# Editing a nanobody against a Desulfarculaceae cyclic nucleotide-binding domain-containing protein

Target sequence: MSQETSLSEKILLLRRMEIFEGLAVAELAAVASVCREDKAESGQNIITEGDAGESMYLIIKGKVVVSQEGEDGCAMELASLGEGDYVGEMALFDDAPRSATVVADGPVKLLVLYKREFDETVREYPQVALQMCKELSRRLRKLHEKIHAIPVCDLPPSFIASVKEKDVAPAPTEG

Starting nanobody, numbered sequentially along the chain: DVQLVESGGGLVQPGGSLRLSCAASESNFEKYSMAWYRQGPGEQRELVAVILTSGRTRYADSVKGRFTISRDNAKNMVYLLMSNLRPEDTAVYYCNRGIPSPWGQGTQVTVSS

This is the structural model for those sequences.
């Protein structure tokens, strides 16, 4: 039984995370009070694609690898995340199954925020949700920038042919 | 909270077979993937097999073609059928769902002549 992270320590950890940038101490304390500490051994699945999800994880120490199964059934690495990063946040906002698999790369310490406690916290401190929306907007903008870097007209003809062969609606830029 | 109890291990000769079982005590069992891990003497715990909620399976390269993971959602059970066992398969085997699922005691598999 390991019991070493105090509320004040949790507040300091949360303050350093981008997702909570701009929150006042009272709001950080509210989030910290409902977070639970947990850990993962190297190679342990933290999140598995397709599972039900009702929590997000904040990485306070260690690294994780995010992957997703591709069309051929092979895992494709999407990201390597470390201290101050987070995973699984979509479960706080929707009921969709987990979209990716997250595996500990070495020992990992986590804070766990469950949807139920998050919803209650936001009702009392709406700024928590506002700050998370700002961070998600930044991530969505970064994703849009990556997509715009691969124009369809520069794709190889074999890729375009395979899309049309599978009876998929034509891309607007194929023209 | 979930509790996972592994069983079915034992001593077997090379080339032999064993079937491991994992009993889970939780509702909504079918909404979570399940995995088997193993830890050999002096080694780190390693992933062996995963069965996803879709029923699709994934295996470590060292066991592909020899091990089969399966589940029975009505009984809250996960199984690992191990065939053509080798001495390097000797380990304590654990089932797990990941965080926040704690590790059980595991079940010992020993492959020796």
């Amino acid at each position: 039984m390991s019991q070493e992270t105090s509320l004040s320590e949790k507040i300091l950890l949360l303050r350093r995370m981008e997702i909570f940038e701009g929150l006042a101490v009272a709001e950080l304390a509210a989030v910290a009070s409902v977070c639970r500490e947990d850990k993962a051994e190297s190679g342990q699945n933290i999140i598995t694609e397709g599972d039900a999800g009702e929590s997000m994880y904040l990485i306070i120490k260690g690294k994780v690898v995010v992957s997703q199964e591709g069309e051929d059934g092979c895992a494709m690495e999407l990201a390597s995340l470390g201290e101050g990063d987070y995973v699984g946040e979509m479960a706080l906002f929707d009921d969709a199954p987990r979209s990716a698999t997250v595996v500990a790369d070495g020992p990992v310490k986590l804070l766990v925020l469950y949807k139920r406690e998050f919803d209650e916290t936001v009702r009392e401190y709406p700024q928590v949700a506002l700050q998370m929306c700002k961070e998600l907007s930044r991530r969505l903008r970064k994703l849009h920038e990556k997509i715009h870097a691969i124009p369809v007209c520069d794709l190889p003809p074999s890729f375009i042919a395979s899309v049309k062969e599978k009876d998929v609606a034509p891309a607007p830029t194929e023209g | 909270d979930v509790q996972l109890v592994e069983s079915g291990g034992g001593l077997v000769q090379p080339g032999g077979s064993l079937r491991l079982s994992c009993a889970a005590s939780e509702s909504n069992f079918e909404k979570y993937s399940m995995a088997w891990y193993r830890q050999g003497p002096g080694e780190q715990r390693e992933l062996v097999a995963v069965i996803l909620t879709s029923g699709r399976t994934r295996y470590a390269d060292s066991v592909k073609g020899r091990f089969t993971i399966s589940r029975d959602n009505a009984k809250n059970m996960v199984y690992l059928l191990m065939s053509n066992l080798r001495p390097e398969d000797t380990a304590v085997y654990y089932c797990n769902r990941g965080i926040p699922s704690p590790w059980g005691q595991g079940t010992q598999v020993t492959v020796s002549s």

Every structure and binding effect described here comes from computation, not experiment.

## Y32L and G98W

Relative to the starting design, is the Y32L/G98W variant predicted to bind more tightly or more loosely?

Result: More loosely. In the binder, CDR1's Y32 rests against target D51 and A52, while CDR3's G98 grazes target Q44 and N45. The variant has no dependable placement. Losing the ring or crowding the glycine site could each be responsible.

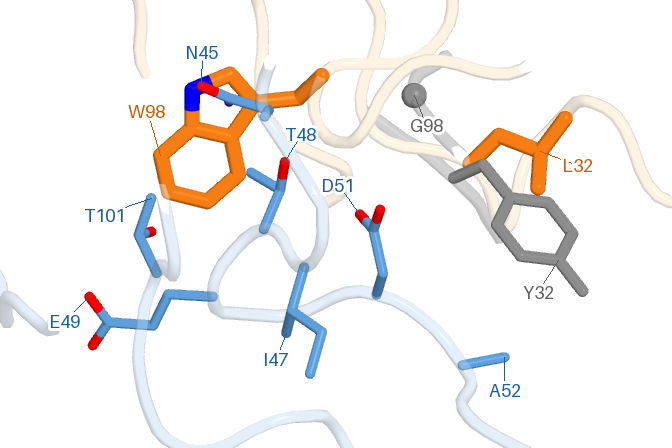
Y32L and G98W overlaid on the earlier pose near target N45, T48, D51 and A52, with old side chains gray, new ones orange and target residues blue. Here and below, any dashes link polar atoms that lie close in one sampled model; the description keeps to bonds found in a majority of the models.

## K31R and R58V

Do K31R and R58V leave predicted binding unchanged?

Result: No, it goes down. Binder K31 hydrogen-bonds to target A52 backbone to backbone, which arginine could also do. In CDR2, R58 forms salt bridges with target E49 and E69, which valine cannot. That loss may matter, but the variant's pose is too uncertain to tell.

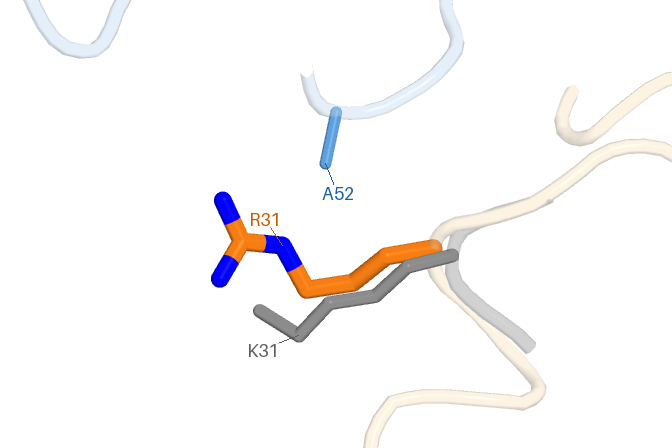
K31R beside target A52.

## Y32W and P100A

Rank Y32W/P100A against the running best: which is expected to bind more strongly?

Result: The running best. Tryptophan puts a larger ring where binder Y32 meets target D51 and A52. Alanine relaxes CDR3 at P100, which only brushes target D38, Y57 and Y114. No clear binding mode emerges, so bulk and flexibility both remain possible causes.

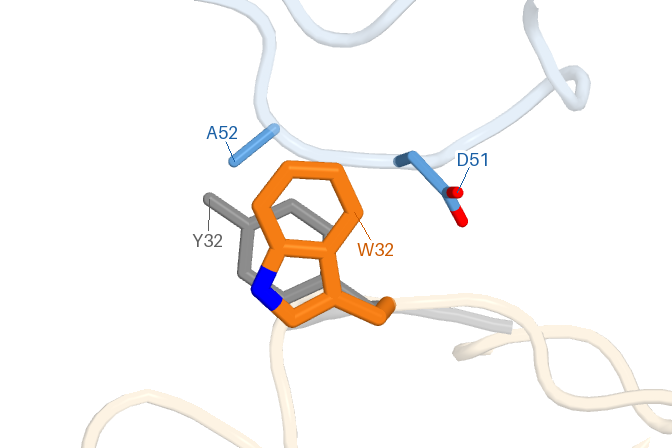
Y32W overlaid on the earlier pose beside target D51 and A52.

## R58N and P100S

Which direction does predicted binding move with R58N and P100S?

Result: Downward. Asparagine lacks the charge and reach that binder R58 uses to pair with target E49 and E69, and serine gives up proline's rigidity in CDR3. The complex is poorly defined, and neither edit can be singled out.

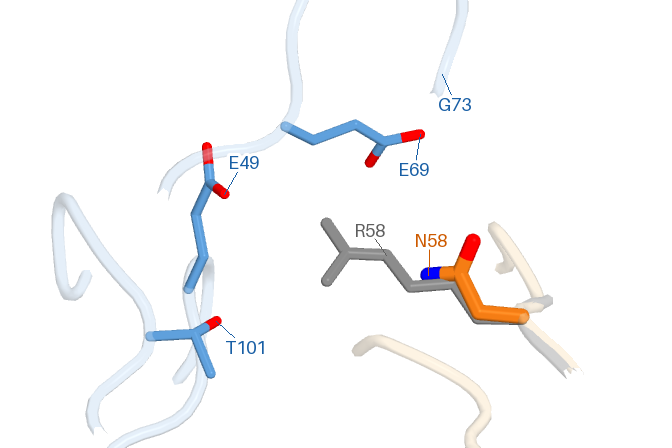
R58N overlaid on the earlier pose near target E49 and E69.

## N96R

How is the computed favourability of binding affected by N96R?

Result: It goes down. Binder N96, at the base of CDR3, makes only glancing contact with target Q44. Arginine alone is enough to leave the pose uncertain, suggesting that a long, positive side chain fits poorly here.

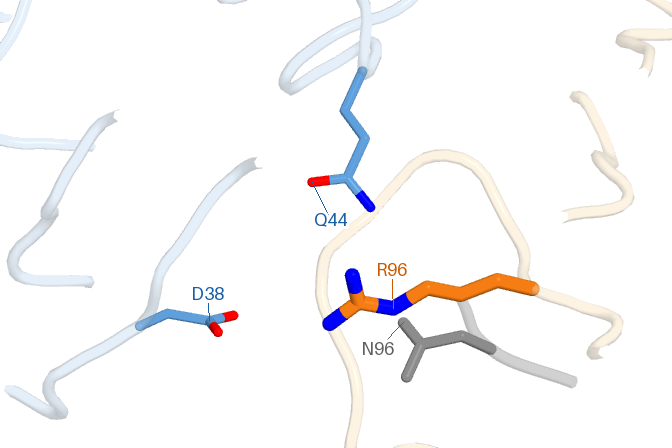
N96R near target D38 and Q44.

## L52Y and R58K

Is predicted binding preserved in the L52Y/R58K variant?

Result: Preserved and improved, so this becomes the running best. In CDR2, L52 only skims target T48, E49 and E69, whereas tyrosine lays its broad ring against T48. Binder K58 gives up arginine's salt bridges to target E49 and E69 and just grazes A75. Those bridges are evidently dispensable in this combination, though the contacts do not fully explain the gain.

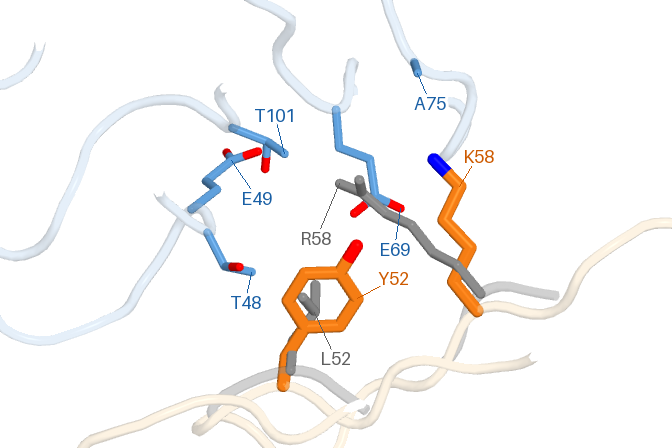
L52Y and R58K near target T48, E49, E69 and A75.

## G98R

Relative to the running best, is the G98R variant a tighter or a looser binder in the model?

Result: Much looser. Binder G98 lies at the edge of target Q44 and N45, and with arginine there no reliable pose is found. Because this edit stands alone, it suggests that the position needs glycine's small size or backbone freedom.

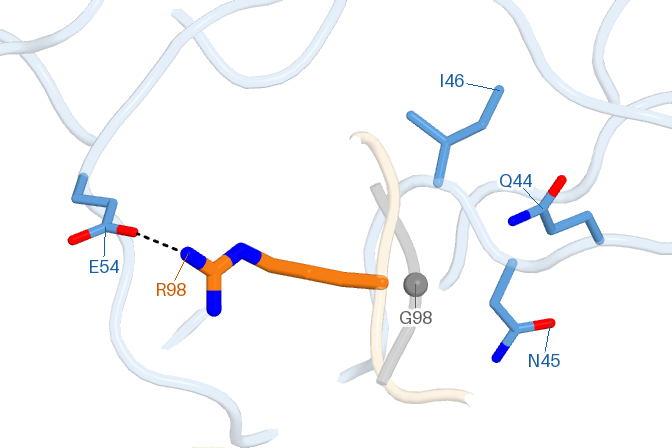
G98R near target Q44, N45, I46 and E54.

## R56H and K58Y

Do R56H and K58Y leave computed binding unchanged?

Result: No, it drops sharply. Binder R56 supplies CDR2's remaining salt bridge, to target E69, and the shorter, mostly neutral histidine is a poor substitute. Tyrosine replaces a lysine that scarcely reaches target A75. Lost charge pairing is a plausible cause, although the variant cannot be placed with confidence.

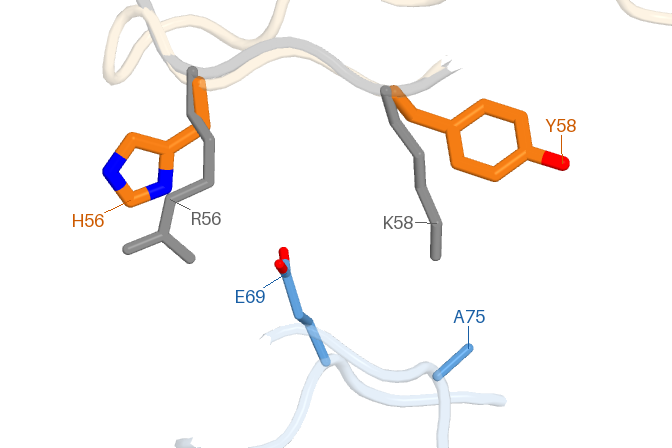
R56H and K58Y overlaid on the earlier pose beside target E69 and A75.

## Y32R and R56I

Rank Y32R/R56I against the running best: which has the stronger predicted binding?

Result: The running best, by a wide margin. Binder Y32 now hydrogen-bonds to target E54 as well as resting on D51 and A52. Arginine might seem suited to that acidic patch, but it removes the ring, while isoleucine cannot keep binder R56's bridge to target E69. No settled pose shows which loss matters more.

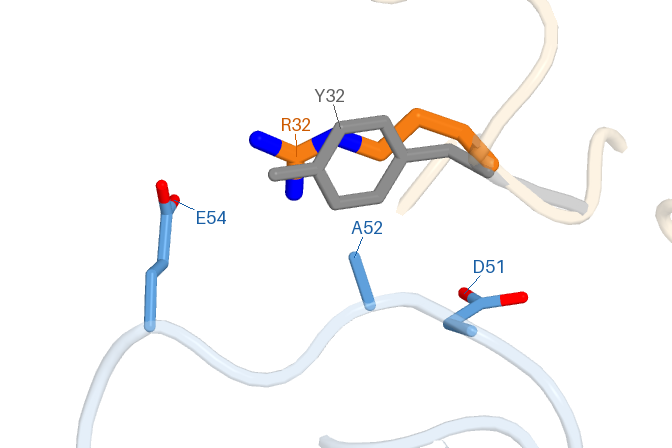
Y32R overlaid on the earlier pose near target D51, A52 and E54.

## K31L and Y52L

Which direction does modelled binding move with K31L and Y52L?

Result: Nowhere; it stays about flat, and the running best is kept. Binder L31 retains lysine's contact and backbone hydrogen bond with target A52, so the charge seems unnecessary. Binder L52 largely withdraws from target T48. Binder T53 also loses its hydrogen bond to the target G50 backbone, and W103 its packing against target E41. These losses cost little or are offset, so tyrosine at 52 may not be essential.

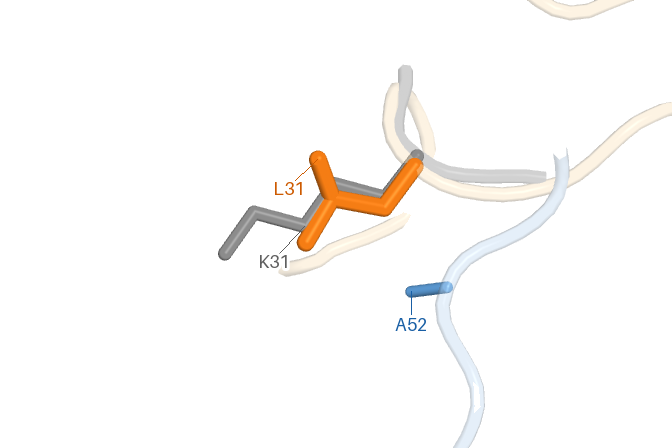
K31L beside target A52.

## Y32H and P100D

How is the predicted favourability of binding affected by Y32H and P100D?

Result: It falls steeply. Histidine shortens the binder side chain that covers target D51 and A52 and reaches E54. Aspartate at binder position 100 brings negative charge near target D38, where repulsion is possible. Both explanations are tentative because the variant's placement is unresolved.

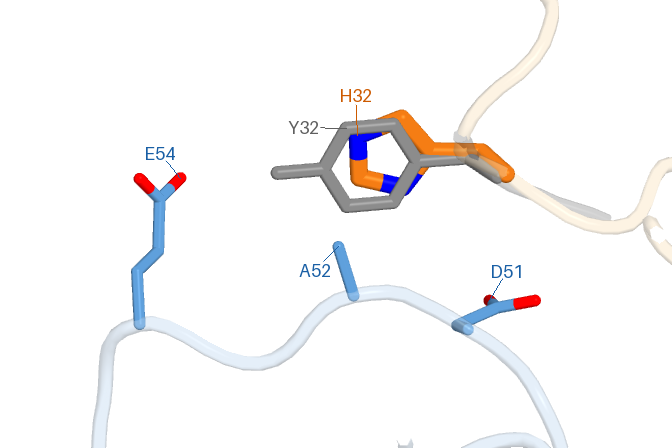
Y32H near target D51, A52 and E54.

## K31H and R56Y

Is computed binding preserved in the K31H/R56Y variant?

Result: No, it is greatly reduced, and the pose becomes unreliable. Binder position 31 bonds to target A52 through its backbone and has already accepted leucine. Suspicion therefore falls more on R56Y, which removes the positive partner of target E69, although the edits are not separated.

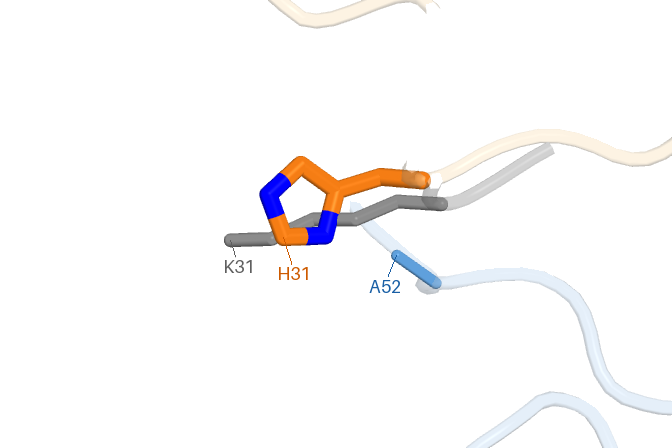
K31H beside target A52.

## N96D and G98L

Relative to the running best, is N96D/G98L expected to be a tighter or a looser binder?

Result: Far looser. Aspartate adds charge where binder N96 brushes target Q44, and leucine adds bulk where G98 borders target Q44 and N45. No trustworthy pose results. Crowding at binder position 98 would fit the tryptophan and arginine variants too, but N96D may contribute.

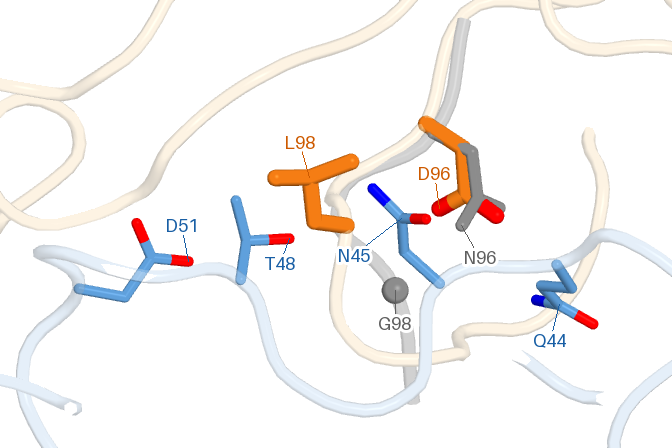
N96D and G98L overlaid on the earlier pose near target Q44, N45, T48 and D51.

## I99E

Does I99E leave predicted binding unchanged?

Result: No, it goes up, and the edit is carried forward. In CDR3, I99 nestles against target D38, A40, I46, Y57 and L110, with its backbone hydrogen-bonded to Y57. Glutamate instead hydrogen-bonds to target S55 and Y57 and forms a salt bridge with target R98.

The binder's neighbouring residues gain contacts too: the G98 backbone bonds to target T48, and P100 settles against target I46. The loop appears to reseat itself, letting the carboxylate find polar partners while the next residue takes over some hydrophobic contact.

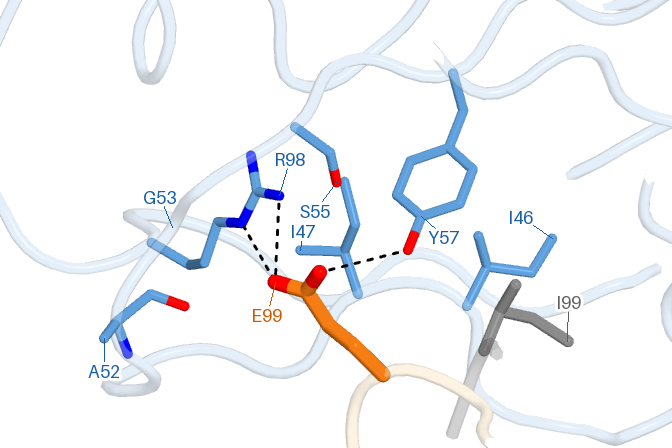
I99E among target I46, S55, Y57 and R98.

## S33L and G98E

Rank S33L/G98E against the running best: which binds more strongly in the prediction?

Result: The running best, by far. In CDR1, S33 touches target T48 and hydrogen-bonds to D51 through both backbone and side chain; leucine has no hydroxyl to offer. Glutamate may crowd binder position 98, whose backbone now bonds to target T48. The variant has no well-defined pose to distinguish these effects.

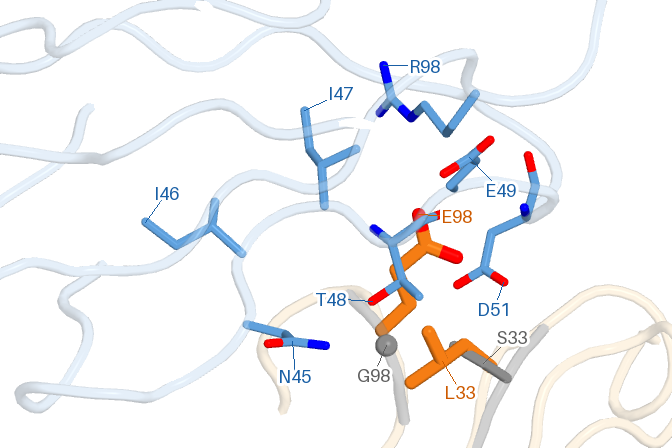
S33L and G98E overlaid on the earlier pose near target T48, E49, D51 and R98.

## N28D and P100I

Which direction does computed binding move with N28D and P100I?

Result: Upward, and both edits join the running best. Binder position 28, in CDR1, makes no lasting target contact before or after. Binder P100 leans on target I46, whereas isoleucine covers D38, I46 and Y57 and adds a backbone-to-backbone hydrogen bond with I46.

Unlike proline, isoleucine has an amide hydrogen to donate, which suits pairing with a strand. This probably outweighs binder S33's lost contact with target T48, though a contribution from N28D cannot be excluded.

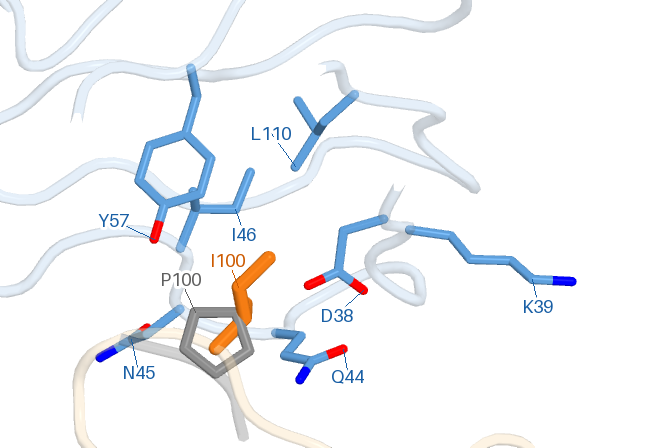
P100I among target D38, I46, Y57 and L110.

## E99L and I100P

How is the modelled favourability of binding affected by E99L and I100P?

Result: It goes down. Binder L99 loses glutamate's links to target S55, Y57 and R98, and its backbone bonds to Q44 instead. Binder P100 covers target D38, I46, Y57 and L110 but trades the backbone bond with I46 for one with Q44. Binder S101 gains a hydrogen bond to target D38, while G98 loses its bonds to target T48. The new contacts apparently cannot replace the charge pair and strand pairing.

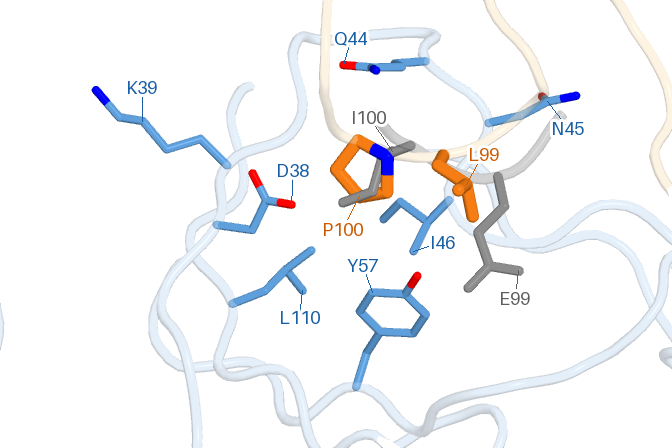
E99L and I100P near target D38, Q44, I46, Y57 and L110.

## E99V and I100F

Is predicted binding preserved in the E99V/I100F variant?

Result: No, it is heavily reduced. Valine cannot reproduce binder E99's polar links to target S55, Y57 and R98. Phenylalanine may be too bulky where binder I100 meets target D38, I46 and Y57. With the pose uncertain, either edit could be responsible.

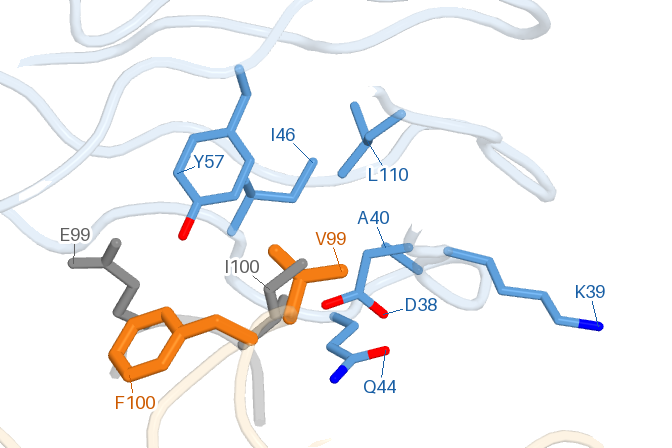
E99V and I100F overlaid on the earlier pose near target D38, I46, Y57 and L110.

## What the predictions favor

The best design carries N28D, L52Y, R58K, I99E and P100I. It is predicted to bind far better than the starting nanobody, with moderate confidence in its interface.

Final sequence: DVQLVESGGGLVQPGGSLRLSCAASESDFEKYSMAWYRQGPGEQRELVAVIYTSGRTKYADSVKGRFTISRDNAKNMVYLLMSNLRPEDTAVYYCNRGEISPWGQGTQVTVSS

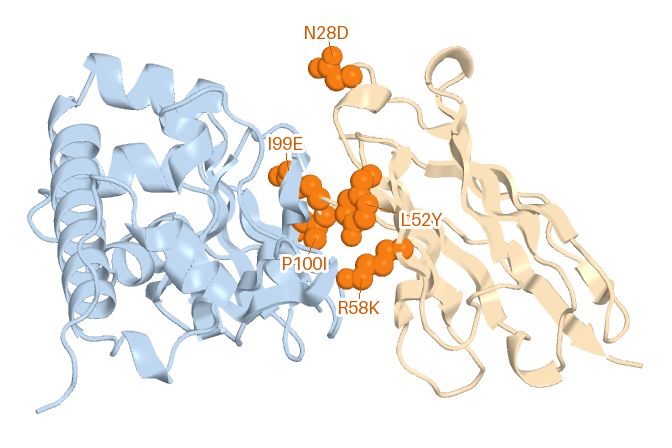
The whole final complex, with the target pale blue, the binder pale orange and side chains that differ from the start as orange spheres.

The predictions favor a CDR3 that follows the target strand containing I46 and T48. That means glycine at binder position 98 for a close backbone approach, glutamate at 99 for target S55, Y57 and R98, and isoleucine at 100 for packing and backbone pairing with target I46.

Around this core, they favor keeping binder Y32 against target D51, A52 and E54, the small hydroxyl of S33 for target D51, and the positive R56 for target E69, although these positions are only tested in paired edits. The binder framework contributes throughout, with Y37 and W103 against target Q44 and R45 paired with target E41. Binder positions 31 and 52 look more forgiving, accepting leucine together, and lysine serves at 58 without salt bridges.

The clearest edits to avoid are arginine at binder positions 96 and 98, each of which weakens predicted binding alone. Every variant that replaces Y32, R56 or G98 also fares worse, as do those that exchange E99 for a hydrophobic residue while altering I100.